The binder covers a mostly helical surface of bacterial ribosomal RNA large subunit methyltransferase E, along with neighboring loops. This surface mixes hydrophobic side chains with charged and polar ones, and a 74-residue minibinder lies against it, mainly using its second and third helices.

Target sequence: MCSQPPVRRSGAIPRGSPYHGAFGGVRKADRHSGAGSCGDRAGSLLQFCRQRIAVKKVRDHYFHRAKREGYAARSAYKLEEVDQKHRLLHKGMRVLDLGCYPGSWLQYVAKHIGSEGRALGVDLQPVDIGFPKHIRTLQGDVFALTPEQLPPEPFDLILSDMAPRTSGIRSLDADRSYALNQQVLVLSEQHLQLEGNLLVKAFQGAPFEQLRQDFRKVFKKVCICKPRSSRSESVEIFLLGQSKRR

Starting binder sequence: MARRRRLFTDEELDAAYEEFRRRGLSPRQARQGKKLLRVRNEHAFRNGIRVTEELRRRNIRNVIDFVSRVAPDR

The two are predicted to dock like this:
């Protein structure tokens, strides 16, 4: 998905060049925007058309709210909605945010974990937001992360708002989304605390049901979330795995 | 600009498919595993990711671990 207009923001593409050992040395102080994703519209097109006017009004509201509240992108409100319903964030938590550019989810996380918490954001693109010391960013590739790049303590929560650069071909975009989320599951097996939670962006399409079944093998409970701040014509959907079994 | 190496050759992808099958994966699951590795090829190429033997092993191990632990057939 495309550029973000944050209050202190820039727009950018979620994918960039490879970086090694970039943690701690790649952060920029400047402010900028973020992105969402577009996706496969495998669902009922007629249903999406009927809701088009209402979706535009909701989107305009969240753009204005993000500007007023200092979020890099309105996607922060997607996380807020899921968090309020499922109580994902608590003070003192350790959080990993995959696909963190432009930083709006990290901004939300920082407000809710307090100074005793820790968060690490990872993205191919640099995040140009000044965060307090307990919130860090790493310019890196999720498929190339090494144990040395991650803190030794497991995370209580892993978040992923990653989307592939869209090709416009639904089956290819769904396959790309599944591969990203398959890697997020592998990272969760390695780095998510027992009883920890995982939230990922996914796209409706053929491999989505496979992703749901993969989640059921890892988590005690699996929920599908469609935030109201998401465009209703979007095939974007979120998958929440609660309480990691192993 | 130096020629970029693919993360996996086509021969290596075929070998991975056969290894998945040898481990007891269904033809569908083995094709899925091979597809995942092919998408990782595309990802690495498009993003200019430097190919190392450690990166290749990590990607293969992650797909095998996924199939064996996250999505087993057994």
């Amino acid at each position: 998905m495309c550029s973000q207009p944050p209050v202190r923001r820039s727009g950018a593409i979620p994918r960039g060049s490879p970086y090694h050992g970039a943690f701690g040395g790649v952060r920029k102080a400047d402010r900028h925007s973020g992105a969402g994703s577009c996706g496969d519209r495998a669902g009922s097109l007629l249903q999406f058309c009927r809701q088009r006017i209402a979706v535009k009004k909701v989107r305009d509201h969240y753009f204005h709210r993000a500007k007023r509240e200092g979020y890099a992108a309105r996607s922060a409100y997607k996380l807020e909605e899921v968090d309020q319903k499922h109580r994902l964030l608590h003070k003192g938590m350790r959080v990993l945010d995959l696909g963190c550019y432009p930083g709006s989810w990290l901004q939300y996380v920082a407000k809710h974990i307090g100074s005793e918490g820790r968060a690490l954001g990872v993205d191919l693109q640099p995040v140009d937001i000044g965060f307090p010391k307990h919130i860090r960013t790493l310019q890196g590739d999720v498929f190339a992360l090494t144990p040395e790049q991650l803190p030794p303590e497991p995370f209580d929560l892993i978040l992923s708002d990653m989307a592939p650069r869209t090709s416009g071909i639904r089956s290819l975009d769904a396959d790309r989304s599944y591969a990203l989320n398959q890697q997020v599951l592998v990272l969760s097996e390695q780095h998510l605390q027992l009883e920890g939670n995982l939230l990922v962006k996914a796209f409706q399409g053929a491999p989505f049901e496979q992703l749901r079944q993969d989640f059921r093998k890892v988590f005690k409970k699996v929920c599908i979330c469609k935030p109201r701040s998401s465009r209703s014509e979007s095939v974007e959907i979120f998958l929440l795995g609660q309480s990691k079994r192993r | 600009m130096a020629r970029r190496r693919r993360l996996f050759t086509d021969e290596e992808l075929d070998a991975a498919y056969e290894e998945f099958r040898r481990r007891g994966l269904s033809p569908r699951q083995a094709r899925q595993g091979k597809k995942l590795l092919r998408v990782r090829n595309e990802h690495a190429f498009r993003n200019g990711i430097r190919v190392t033997e450690e990166l290749r092993r990590r990607n293969i191990r992650n797909v095998i671990d996924f199939v064996s632990r996250v999505a087993p057939d057994r």

All structures here are models, and every statement about binding is a prediction computed from the modeled interface, not a measurement. Each variant is made from, and compared with, the working design, meaning the best one so far.

What happens with glutamine in place of Lys35 and serine in place of Asn59, both on the binder?

Result: Predicted binding is greatly reduced. Lys35, on the second helix, forms a salt bridge with the target's Asp175, while Asn59, on the third, only grazes the target's Phe143. Glutamine removes the charge and serine shortens the side chain, but the variant cannot be placed reliably, and neither substitution can be singled out.

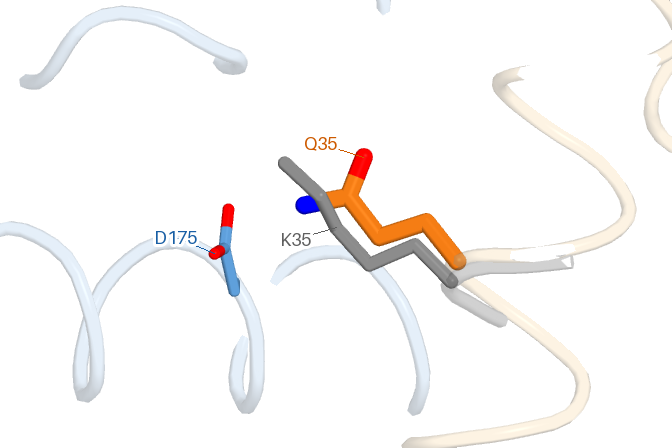
Glutamine at 35 near Asp175, overlaid on the earlier pose, with the old side chain gray, the new one orange and target residues blue. In every panel, a dashed line is a polar contact in that particular model; the text goes by what most predictions agree on, which may be fewer bonds.

How does the binder fare with glutamine in place of Arg40?

Result: Computed binding goes down. From the second helix, arginine rests against the target's Phe143 and hydrogen bonds to its Gln183. The shorter glutamine keeps only the Phe143 contact. The binder also shifts, gaining contacts elsewhere but losing others, including the Asp175 salt bridge. Arginine's reach probably helps hold this helix in position.

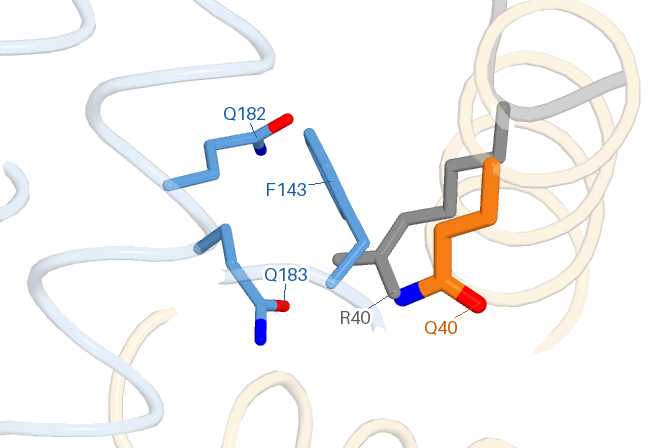
Glutamine at 40 with the target's Phe143, Gln182 and Gln183.

What about asparagine in place of His43, together with tryptophan in place of Arg58?

Result: The pair greatly reduces predicted binding. His43, on the second helix, hydrogen bonds to the target's Asp141 and lies against Phe143; Arg58, on the third, touches the target's Thr146. No dependable bound structure emerges. Losing the histidine ring, adding a bulky tryptophan, or both could be responsible.

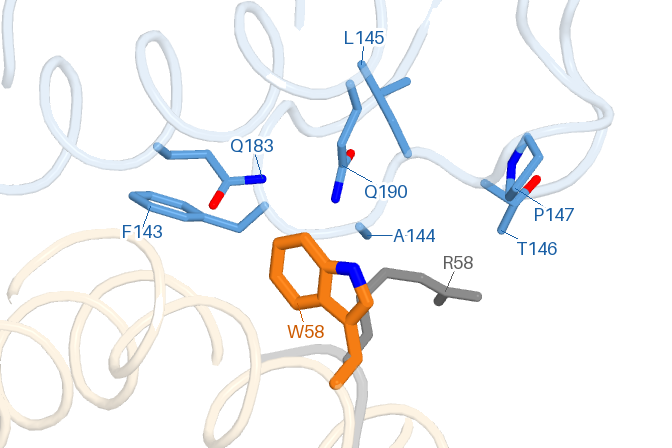
Tryptophan at 58, overlaid on the earlier pose, near the target's Ala144, Leu145 and Thr146.

What follows from lysine in place of Arg58 and phenylalanine in place of Pro72?

Result: Predicted binding is reduced. Lysine keeps the positive charge of the arginine that meets the target's Thr146. Pro72, in the binder's tail, touches the target's Lys217 and makes a backbone hydrogen bond to it. Replacing proline may loosen the tail, but the variant's placement is too uncertain to tell.

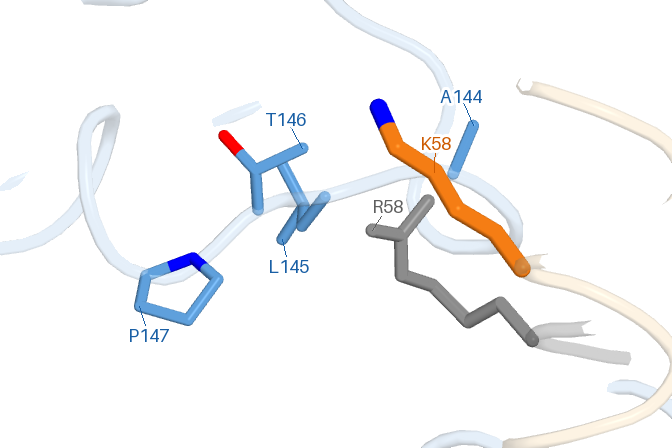
Lysine at 58 beside the target's Ala144, Leu145, Thr146 and Pro147.

What is the effect of glutamate in place of Gln32?

Result: Computed binding goes down. Gln32, on the second helix, only brushes the target's Tyr178, and the variant yields no trustworthy arrangement. Glutamate is nearly the same shape, so the cost likely comes from its negative charge, which may be unwelcome near the target's Asp214.

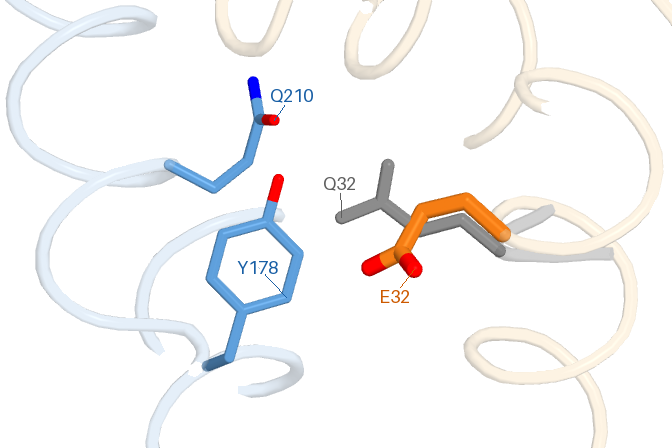
Glutamate at 32, overlaid on the earlier pose, with the target's Tyr178 and Gln210.

How does the design respond to phenylalanine in place of Asp65?

Result: Predicted binding is greatly improved. The aspartate, on the third helix, has no lasting contact with the target, whereas phenylalanine settles against the target's Val186, Glu189 and Gln190. The ring probably helps by covering the valine and the carbon portions of its two polar neighbors, and removing a negative charge near Glu189 may also contribute. This variant becomes the working design.

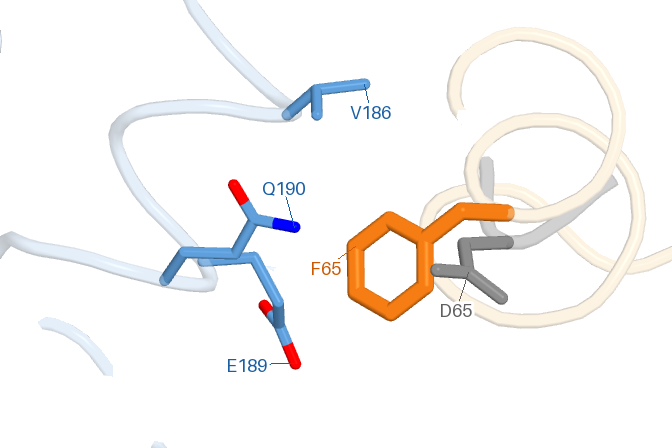
Phenylalanine at 65 with the target's Val186, Glu189 and Gln190.

With Phe65 carried forward, what does glutamine in place of Ala71 do?

Result: It reduces predicted binding. Ala71, in the tail, touches the target's Asp214. Glutamine keeps that contact and adds hydrogen bonds to Asp214 and Tyr178, but the binder's Pro72 loses its backbone bond to the target's Lys217. The larger side chain may disturb the tail, and new hydrogen bonds need not repay the cost of displacing water.

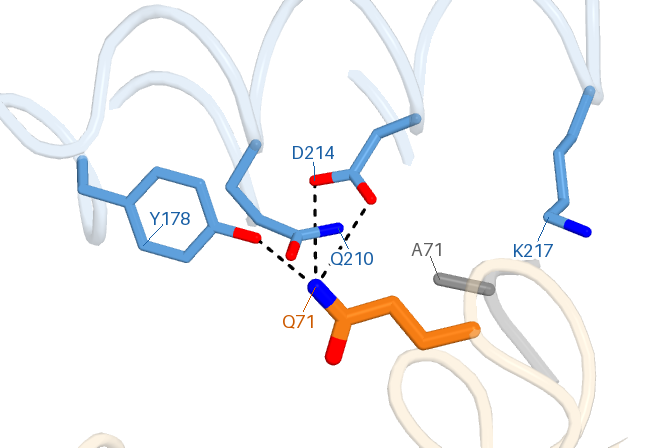
Glutamine at 71 among the target's Tyr178, Gln210, Asp214 and Lys217.

What happens with methionine in place of Asn59?

Result: Computed binding goes down sharply. Methionine presses against the target's Phe143, which asparagine hardly reaches. Elsewhere, the binder's Arg46 stops packing against the target's Arg176, and its Arg69 loses a backbone hydrogen bond to the target's Arg246. The extra bulk may unsettle the fit, though the contacts do not fully explain so large a fall.

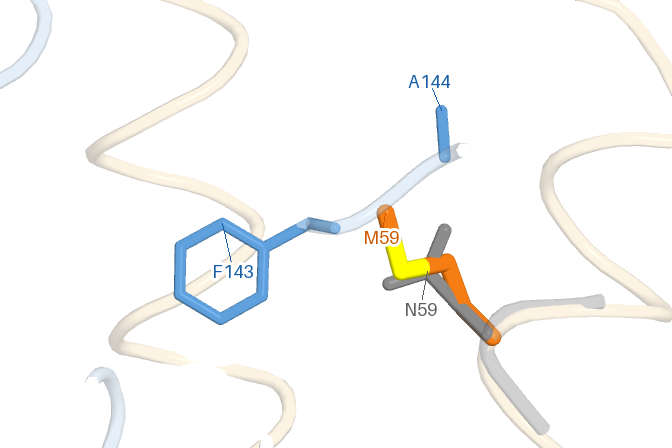
Methionine at 59 with the target's Phe143 and Ala144.

What comes of glutamate in place of Arg46 and valine in place of Asn47?

Result: Predicted binding is much reduced. On the second helix, Arg46 lies against the target's Arg176 despite their like charges, and Asn47 touches the target's Leu124. An opposite charge and a hydrophobic side chain look like natural partners for these residues, yet the variant finds no reliable position. Arginines can stack together, so the original pairing may be useful, but the two substitutions cannot be separated.

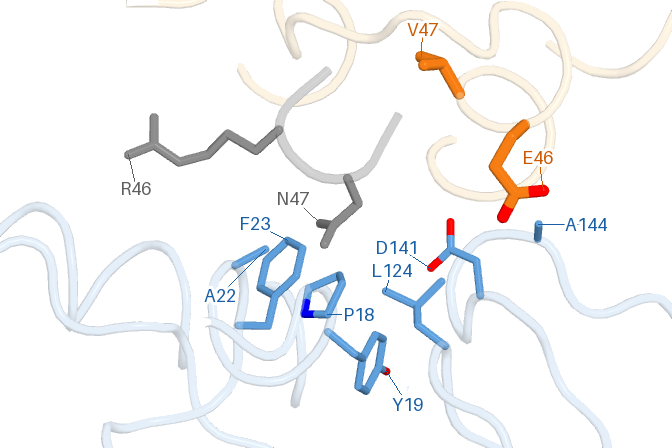
Glutamate at 46 and valine at 47, overlaid on the earlier pose, with target residues including Tyr19, Leu124 and Asp141.

How does leucine in place of Phe66 compare?

Result: Computed binding goes down steeply. From the third helix, Phe66 spans the target's Gln182, Leu185, Val186 and Asp214. With leucine, the complex cannot be modeled with confidence. Since leucine is also hydrophobic, this patch seems to need the size and flat face of the ring.

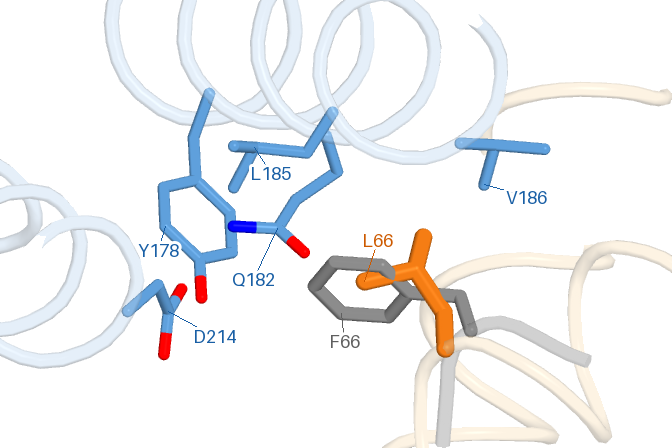
Leucine at 66 with the target's Tyr178, Gln182, Leu185, Val186 and Asp214.

What if glutamate in place of Arg3 accompanies glutamine in place of Ala71?

Result: Predicted binding is greatly reduced. Gln71 again hydrogen bonds to the target's Tyr178 and Asp214, while the binder's Leu36 loses touch with the target's Ala179. Position 3, in the binder's opening loop, makes no persistent contact with either side chain. The contacts leave it unclear why this pair falls further than Gln71 alone.

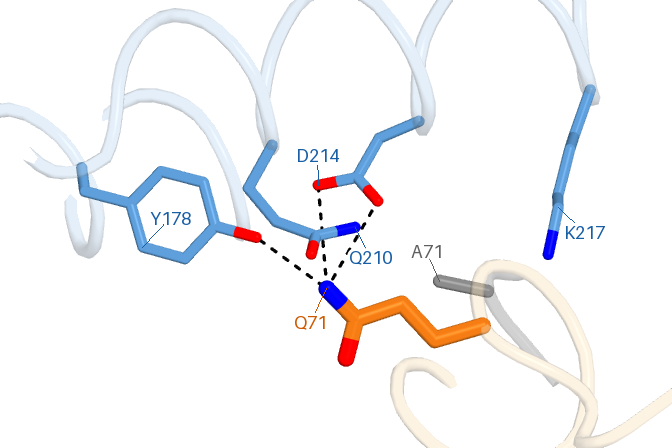
Glutamine at 71 beside the target's Tyr178, Asp214 and Lys217.

How does glutamine in place of Arg40 behave now that Phe65 is present?

Result: Computed binding goes down by a wide margin. This time no convincing bound arrangement appears. The gain from the third helix apparently cannot stand in for the arginine's contacts with the target's Phe143 and Gln183.

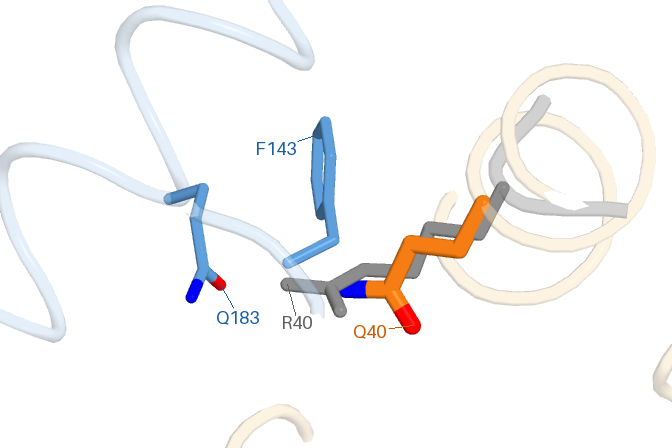
Glutamine at 40 with the target's Phe143 and Gln183.

What do arginine in place of Gln32 and arginine in place of Ile49 bring?

Result: Together they greatly reduce predicted binding. Arg32 gains a hydrogen bond to the target's Tyr178 and a salt bridge with its Asp214. Arg49, in the loop between the contacting helices, gives up isoleucine's packing on the target's Asp141 and finds no stable partner. The Asp175 salt bridge and the backbone bond to Arg246 also disappear. These losses may outweigh the gains, though either substitution could cause the fall.

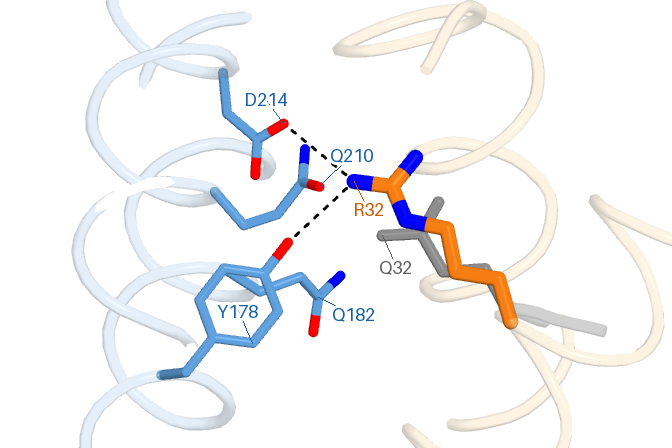
Arginine at 32 with the target's Tyr178, Gln182, Gln210 and Asp214.

What is the outcome of glutamine in place of Arg40 combined with glutamate in place of Arg46?

Result: Predicted binding is again much reduced, and the binder's placement is uncertain. The second helix gives up the arginines facing the target's Phe143, Gln183 and Arg176. Gln40 alone already causes a large fall, so this shows only that Glu46 does not rescue it.

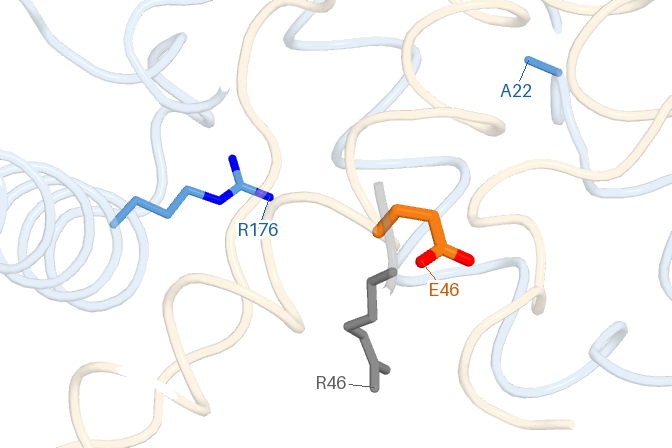
Glutamate at 46 with the target's Ala22 and Arg176.

What about isoleucine in place of Val39 and histidine in place of Arg40?

Result: Computed binding goes down sharply. Valine, on the second helix, touches the target's Arg176 and Ala179, but the larger isoleucine keeps only Ala179. Histidine still meets the target's Phe143 without bonding to Gln183, and the binder's Asn47 leaves the target's Leu124. This fits a need for arginine's reach, although isoleucine may share the blame.

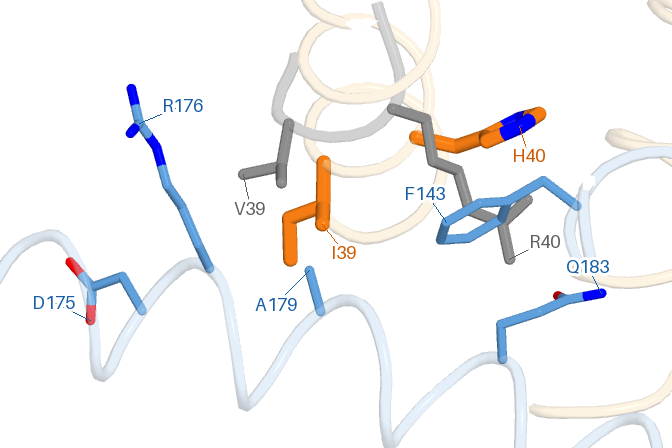
Isoleucine at 39 and histidine at 40 with the target's Phe143, Arg176, Ala179 and Gln183.

How does the binder fare with tyrosine in place of Asn59 and aspartate in place of Asn62?

Result: Predicted binding is greatly reduced. Tyrosine packs against the target's Phe143. Asp62, a turn further along the third helix, keeps asparagine's contact with the target's Val186 and adds a hydrogen bond to Gln183, while the binder's Arg58 loses the target's Thr146. Crowding at 59 would echo the methionine variant, but partly burying a charge at 62 could also be costly.

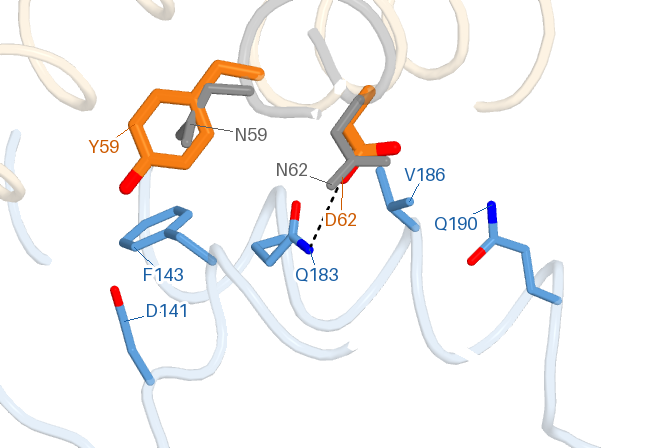
Tyrosine at 59 and aspartate at 62 with the target's Phe143, Gln183 and Val186.

What happens with glycine in place of Phe66 and isoleucine in place of Pro72?

Result: Computed binding goes down steeply. Glycine scarcely reaches the patch the ring covered, and Ile72 loses the backbone bond to the target's Lys217. The binder moves, bringing its Arg69 against the target's Gln182, Leu185 and Glu189. Given the leucine variant, losing the ring is a likely cause, though the tail substitution may contribute.

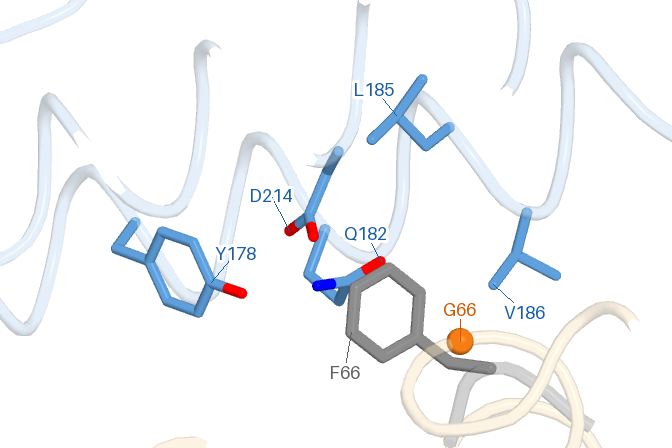
Glycine at 66 with the target's Gln182, Leu185 and Val186.

What follows from threonine in place of Lys35 and methionine in place of Leu36?

Result: Predicted binding is improved. Threonine gives up the salt bridge to the target's Asp175 and makes no regular contact. Methionine, next along the second helix, keeps leucine's contact with the target's Gln182 but not Ala179. These losses do not explain the gain, and neither substitution can take the credit alone, but the salt bridge appears dispensable in this setting. Both are carried into the working design.

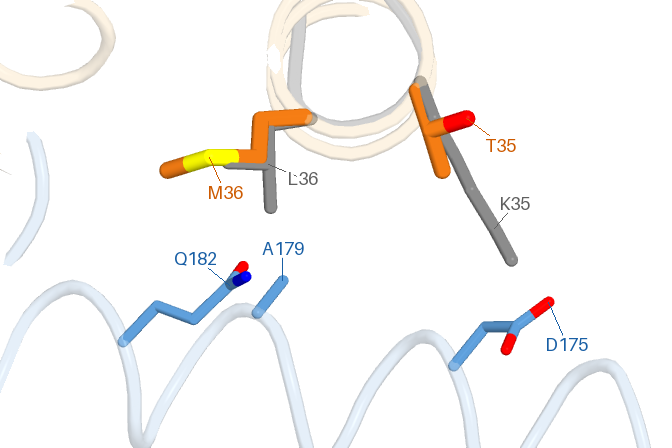
Threonine at 35 and methionine at 36 with the target's Asp175, Ala179 and Gln182.

The best design overall therefore carries Thr35, Met36 and Phe65. Its predicted binding is greatly improved over the start, and its interface is modeled with confidence.

Final binder sequence: MARRRRLFTDEELDAAYEEFRRRGLSPRQARQGKTMLRVRNEHAFRNGIRVTEELRRRNIRNVIFFVSRVAPDR

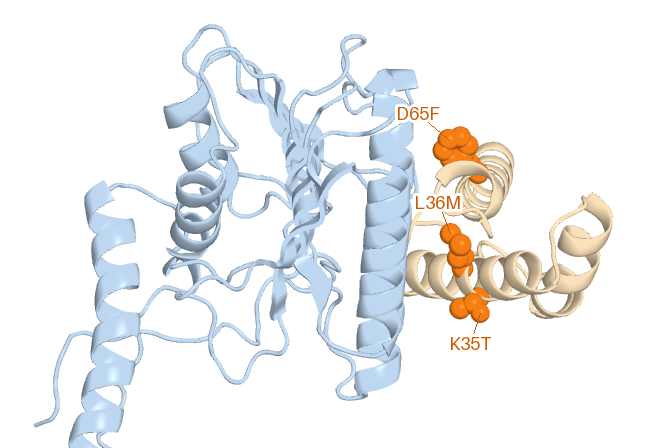
The whole final complex, with the target pale blue, the binder pale orange and side chains that differ from the start as orange spheres.

The predictions favor aromatic rings at binder positions 65 and 66, covering the target's helical patch around Leu185, Val186 and Glu189. They also favor arginine at 40, long enough to lie against the target's Phe143 and bond to Gln183. These positions have the clearest support from single substitutions. Neutral glutamine suits 32, where it finally hydrogen bonds to the target's Tyr178, and small alanine suits 71. Threonine at 35 and methionine at 36 are favored as a pair.

The binder's Val39, His43, Arg46, Asn47, Ile49, Arg58, Asn62 and Pro72 supply much of the remaining interface. Keeping them is the cautious choice, although each was changed only alongside another residue.

The predictions argue against shortening 40, shrinking 66, adding bulk at 59, or placing glutamate at 32 or glutamine at 71. On this surface, an added hydrogen bond or salt bridge is a poor guide to computed binding, and the largest predicted gain comes from covering a partly hydrophobic patch while leaving the existing contacts intact.